Engineer: The target is a sulfurtransferase from Chromatiaceae, possibly one domain of it: MFTTTTELAGRTLEFNKAGYLVSFDDWDREIAQALASQEGLALTERHWKVIEFLRAYYRIHEIPPSPRVIIQAIGQELSVYGPYTRKHLEALFLNGGCKQACRIAGLPRAYCQFC

The starting antibody Fv, numbered sequentially along each chain, is: VH: EVQLVQSGAEVKKPGSSVKVSCKASGGSISNYGISWVRQAPGQGLEWMGAIIPRFGYINYAQKFQGRVTITADESTSTAYMELSSLRSEDTAVYYCARRPDEHFERRYWGQGTLVTVSS VL: NFMLTQPHSVSESPGKTVTISCTRSSGSTEPFYVQWYQQRPGSAPTTVIYEDVKRPSGVPDRFSGSIDSSSNSASLTISGLKTEDEADYYCQSFDQKPISKVFGGGTKLTVL

Analyst: Every structure and effect on binding discussed here is computed, not measured.

Engineer: What does VH Arg99 to Tyr, in CDR-H3, do?

Analyst: It lowers predicted affinity. The arginine lies against target Arg59 and forms a salt bridge with target Glu62. Tyrosine has no positive charge to offer, which may explain the loss, but the variant cannot be placed reliably on the target.

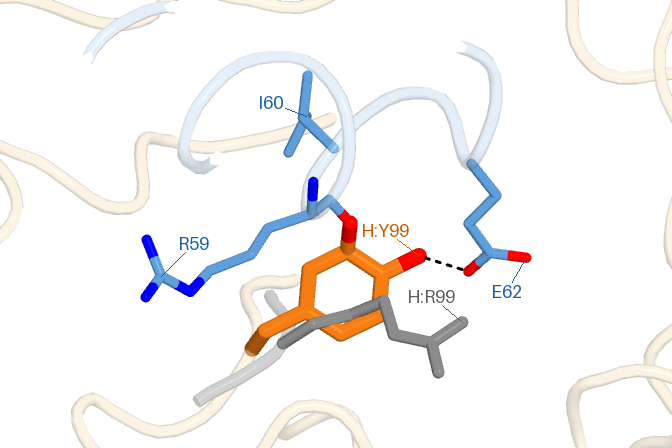
VH Arg99 to Tyr, with the old side chain gray, the new one orange, and target Arg59, Ile60 and Glu62 blue. Here and below, any dashes link polar atoms that lie close in one sampled model; the text counts only contacts that most of the models share.

Engineer: And VH Phe55 to Ile, in CDR-H2?

Analyst: Predicted affinity is far lower. The ring covers a helical patch of target Lys49, Glu52, Phe53, Ala56 and Ile74. A smaller, branched side chain probably cannot span it, though the variant's structure is uncertain.

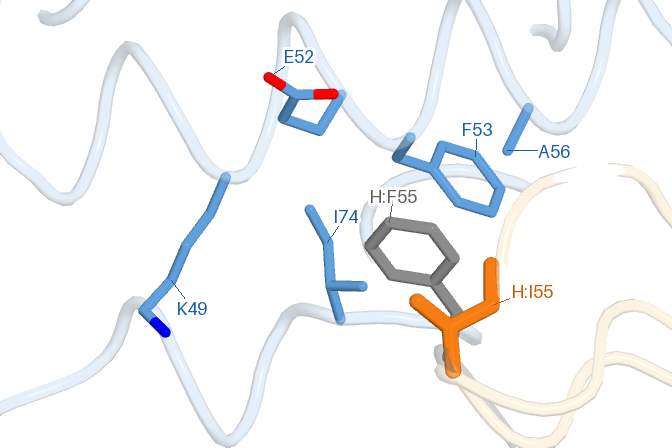
VH Phe55 to Ile, with target Lys49, Glu52, Phe53, Ala56 and Ile74.

Engineer: How does VH Tyr32 to Glu, in CDR-H1, fare?

Analyst: Predicted affinity is higher, so this variant replaces the start as the incumbent. Both side chains rest against target Arg59, and an acid plausibly suits that positive neighbour, although no salt bridge appears. Hydrogen bonds gained elsewhere may contribute: the VH Arg99 backbone to target Arg59, VL Glu51 to target Tyr58, and VL Lys54 to the backbone of target Val22.

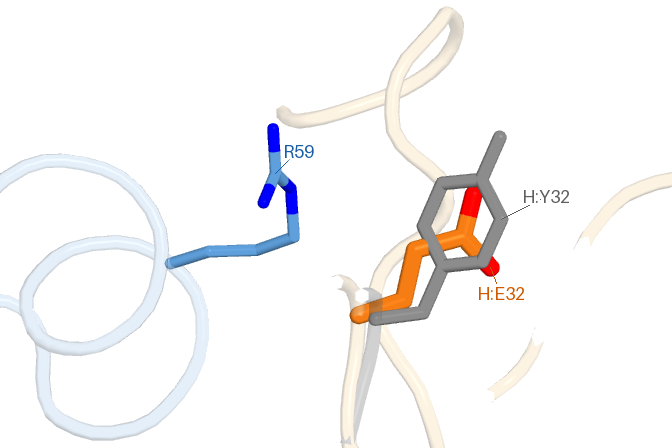
VH Tyr32 to Glu, with target Arg59.

Engineer: What about VH Asp101 to Glu, in CDR-H3?

Analyst: With higher predicted affinity, it joins VH Glu32 in the incumbent. Aspartate touches target Arg59 and forms a salt bridge with it. Glutamate, one methylene longer, keeps the contact without the bridge, so the contacts do not explain the gain.

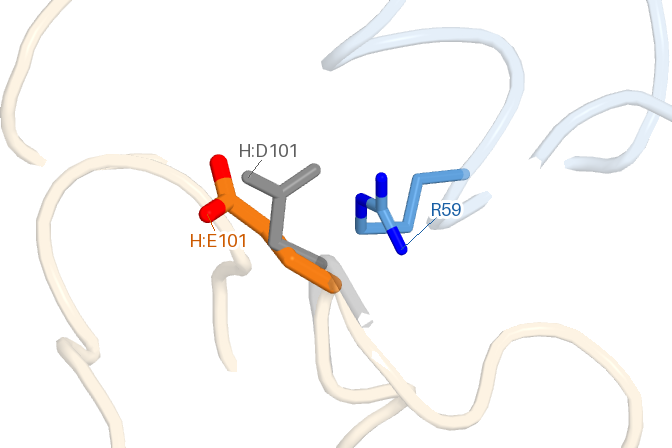
VH Asp101 to Glu, with target Arg59.

Engineer: What comes of VH Phe55 to Met?

Analyst: Much lower predicted affinity. In the incumbent, the ring sits on target Glu52, Phe53, Ala56 and Ile74. Methionine is hydrophobic too, but flexible and without a flat face, which suggests that shape matters here. There is no dependable model of its contacts.

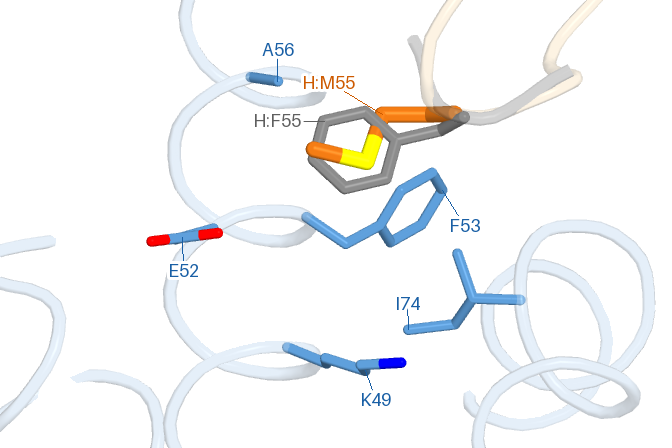
VH Phe55 to Met, with target Glu52, Phe53, Ala56 and Ile74.

Engineer: And VL Phe94 to Leu, in CDR-L3?

Analyst: Predicted affinity is about the same, and the incumbent stays. Phenylalanine touches target His61 and Ile63, while leucine reaches only Ile63. Among several shifts elsewhere, VL Ile99 settles against target His61, perhaps compensating.

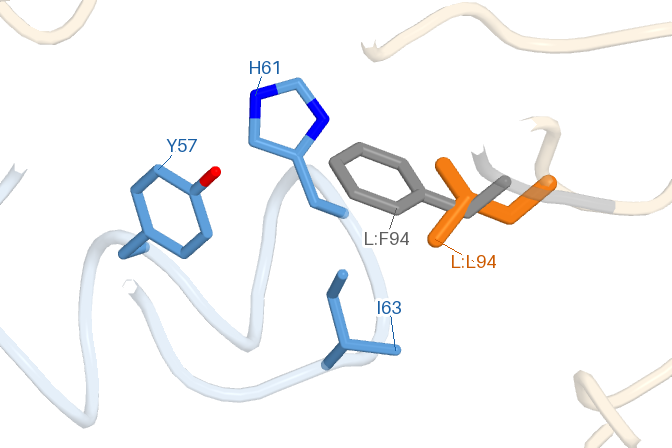
VL Phe94 to Leu, with target Tyr57, His61 and Ile63.

Engineer: How about VL Tyr33 to Phe, in CDR-L1?

Analyst: That leaves predicted affinity essentially unchanged, so it is not kept. Tyrosine lies against target Tyr58 and Arg109 and hydrogen-bonds to the backbone of target Pro108. Without the hydroxyl, the ring instead meets target Pro108 and Tyr111, apparently an even trade.

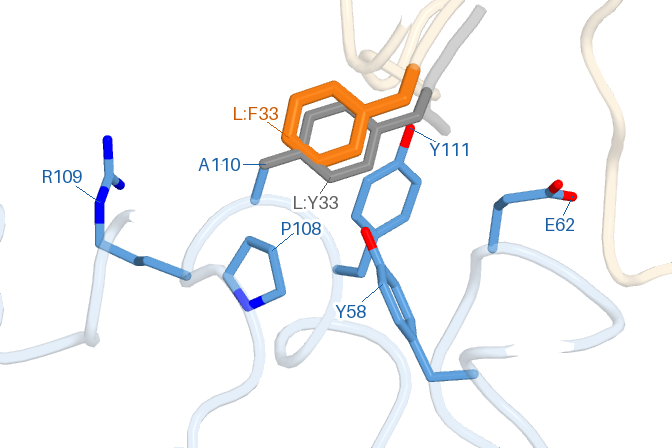
VL Tyr33 to Phe, with target Tyr58, Pro108, Arg109 and Tyr111.

Engineer: What does VH Phe55 to Val give?

Analyst: Predicted affinity falls far below the incumbent's. The variant's placement is unreliable, but valine is probably too short to cover the patch around target Phe53, Ala56 and Ile74. Together with isoleucine and methionine, it suggests that hydrophobicity alone cannot replace the broad ring.

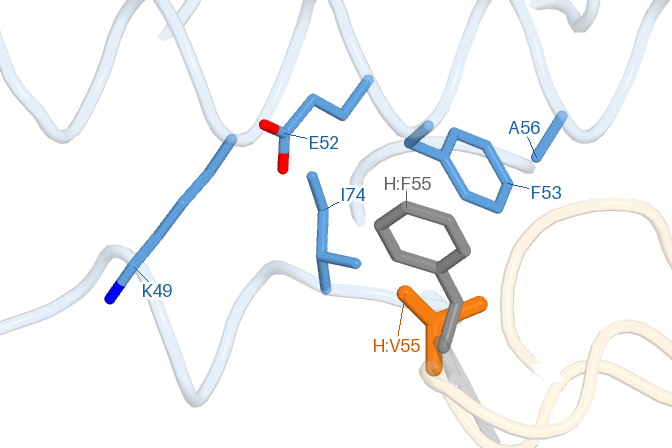
VH Phe55 to Val, with target Glu52, Phe53, Ala56 and Ile74.

Engineer: And VL Lys101 to Met, in CDR-L3?

Analyst: This variant has lower predicted affinity. Lysine hydrogen-bonds to the backbone of target Ile60, touches target His61 and forms a salt bridge with target Glu62. Methionine has similar length but makes no lasting contact, so the charged tip is probably what holds this side chain to the target.

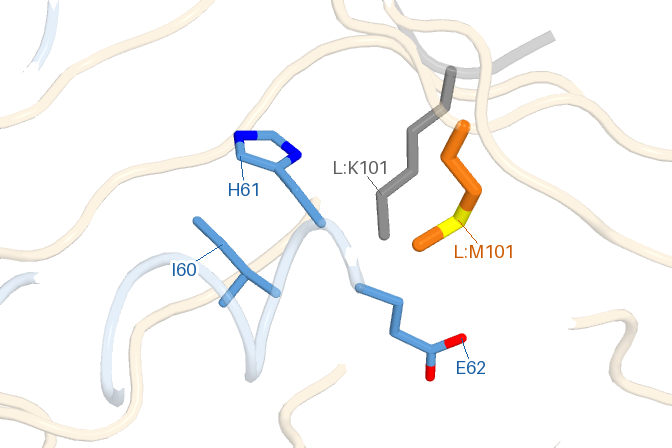
VL Lys101 to Met, with target Ile60, His61 and Glu62.

Engineer: What happens with VH Arg99 to Glu?

Analyst: Predicted affinity is far lower. The change puts an acid where arginine pairs with target Glu62, presumably turning attraction into repulsion. No trustworthy structure is available to confirm that.

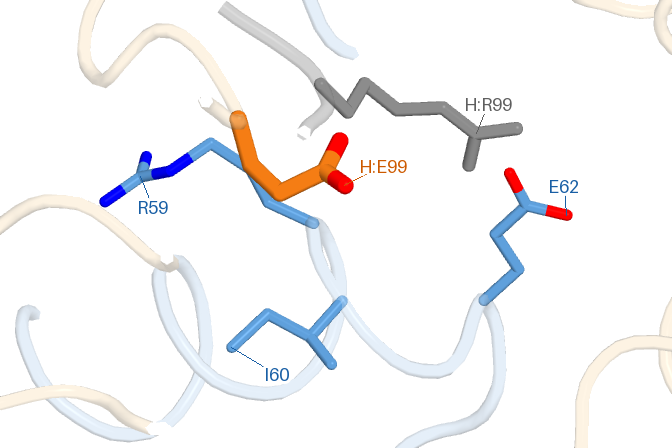
VH Arg99 to Glu, with target Arg59, Ile60 and Glu62.

Engineer: And VH Arg99 to Gly?

Analyst: Here too, predicted affinity is much lower. Glycine has no stable hold on the target. VH Glu101 also loses target Arg59, and VL Lys101 loses its salt bridge with target Glu62. Since aromatic, acidic and minimal replacements all cost predicted affinity, arginine's charge and reach seem important, and it may support neighbouring contacts.

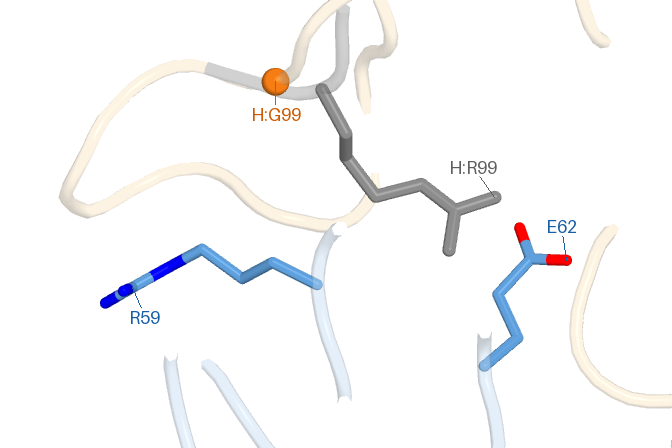
VH Arg99 to Gly, with target Arg59 and Glu62.

Engineer: How does VL Glu51 to Tyr, in CDR-L2, compare?

Analyst: Its predicted affinity is lower. Glutamate hydrogen-bonds to target Tyr58, whereas the bulkier tyrosine only grazes target Phe24 and Tyr58. VH Phe104 also loses its contact with target Tyr58 and its backbone hydrogen bond to target Asp25, though it now rests against Asp25.

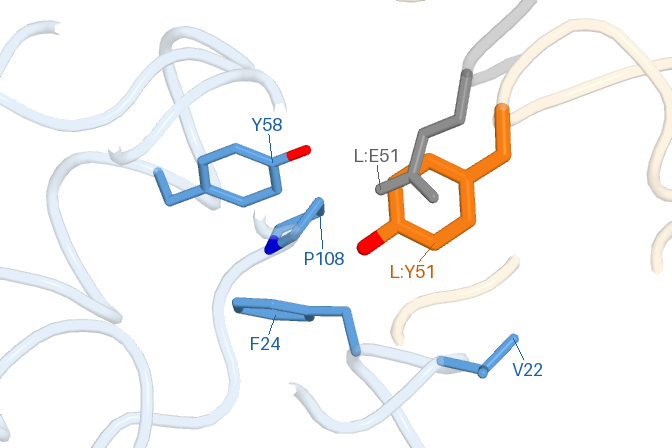
VL Glu51 to Tyr, with target Phe24 and Tyr58.

Engineer: What about VL Glu51 to His?

Analyst: Predicted affinity again comes out lower than the incumbent's. Histidine lies against target Pro108 without bonding to target Tyr58, and VL Tyr33 loses its contact with that tyrosine. Both replacements give up the same hydrogen bond, which suggests the carboxylate is useful as its acceptor.

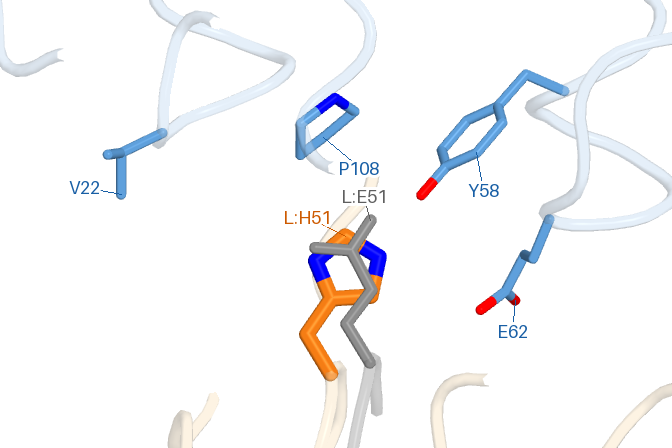
VL Glu51 to His, with target Tyr58 and Pro108.

Engineer: What does VH Tyr57 to Thr, in CDR-H2, do?

Analyst: It sharply lowers predicted affinity. The tyrosine contacts target Phe53, Tyr57 and His61, and hydrogen-bonds to that histidine. Threonine still touches the first two and bonds to the histidine, but the antibody shifts. Despite some new contacts, VH Trp47 loses target His61 and VH Ile52 loses target Ala56. The shorter side chain may reach its partners only at a cost to the wider fit.

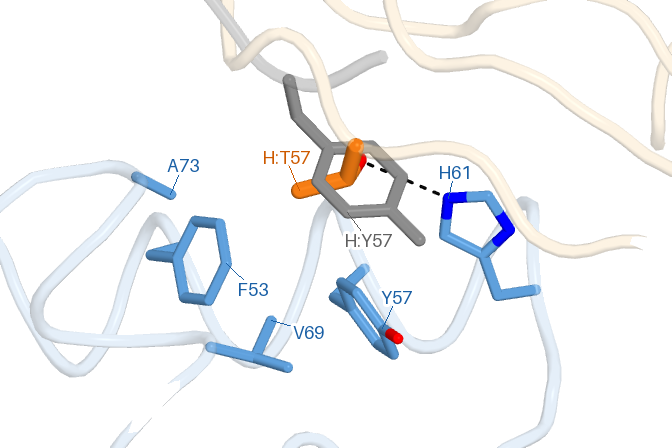
VH Tyr57 to Thr, with target Phe53, Tyr57 and His61.

Engineer: And VL Ile99 to Glu, in CDR-L3?

Analyst: Predicted affinity is higher, making this the incumbent. Isoleucine only brushes target Tyr57, His61 and Val69. Glutamate fits against target Tyr57 and Val69 and hydrogen-bonds to the tyrosine, which a hydrocarbon side chain cannot do. That bond plausibly helps, though other contacts move too: VL Gln92 gains a hydrogen bond to target Glu62, while VH Trp47 leaves target His61.

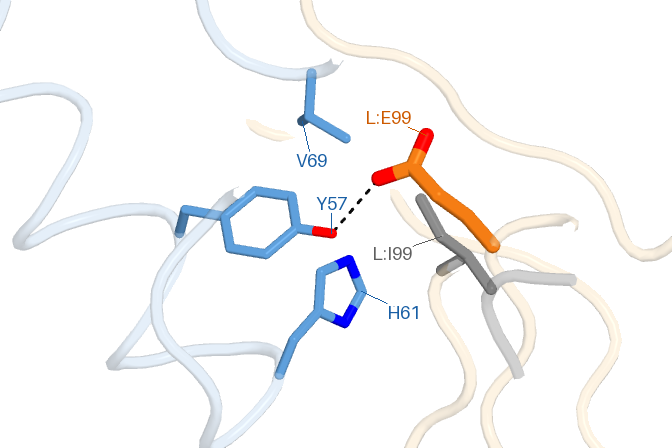
VL Ile99 to Glu, with target Tyr57, His61 and Val69.

Engineer: Which variant ranks best overall?

Analyst: The one combining VH Tyr32 to Glu, VH Asp101 to Glu and VL Ile99 to Glu. Its predicted affinity is far higher than the start's, and its interface is modelled with confidence: VH: EVQLVQSGAEVKKPGSSVKVSCKASGGSISNEGISWVRQAPGQGLEWMGAIIPRFGYINYAQKFQGRVTITADESTSTAYMELSSLRSEDTAVYYCARRPEEHFERRYWGQGTLVTVSS VL: NFMLTQPHSVSESPGKTVTISCTRSSGSTEPFYVQWYQQRPGSAPTTVIYEDVKRPSGVPDRFSGSIDSSSNSASLTISGLKTEDEADYYCQSFDQKPESKVFGGGTKLTVL

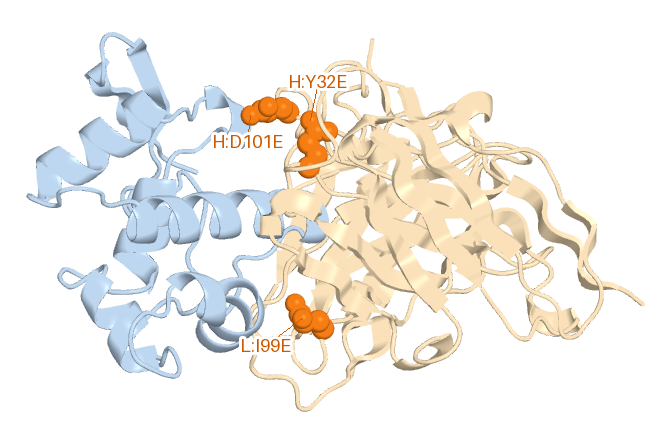
The whole final complex, with the target pale blue, the binder pale orange, and side chains that differ from the start as orange spheres.

Engineer: So what does this target want from a binder?

Analyst: The predictions favor aromatic rings against the target's helical face, with phenylalanine at VH 55 and tyrosine at VH 57. They also favor positive charges beside target Glu62, from VH Arg99 and VL Lys101. Glutamate is preferred at VH 32 and VH 101, next to target Arg59, and at VL 51 and VL 99, where it hydrogen-bonds to target Tyr58 and Tyr57 respectively. VL 94 tolerates leucine, and VL 33 tolerates phenylalanine.

To preserve predicted affinity, avoid replacing the CDR-H2 rings with smaller, nonaromatic side chains, removing or reversing the positive charges facing target Glu62, or trading VL Glu51's hydrogen bond for a ring.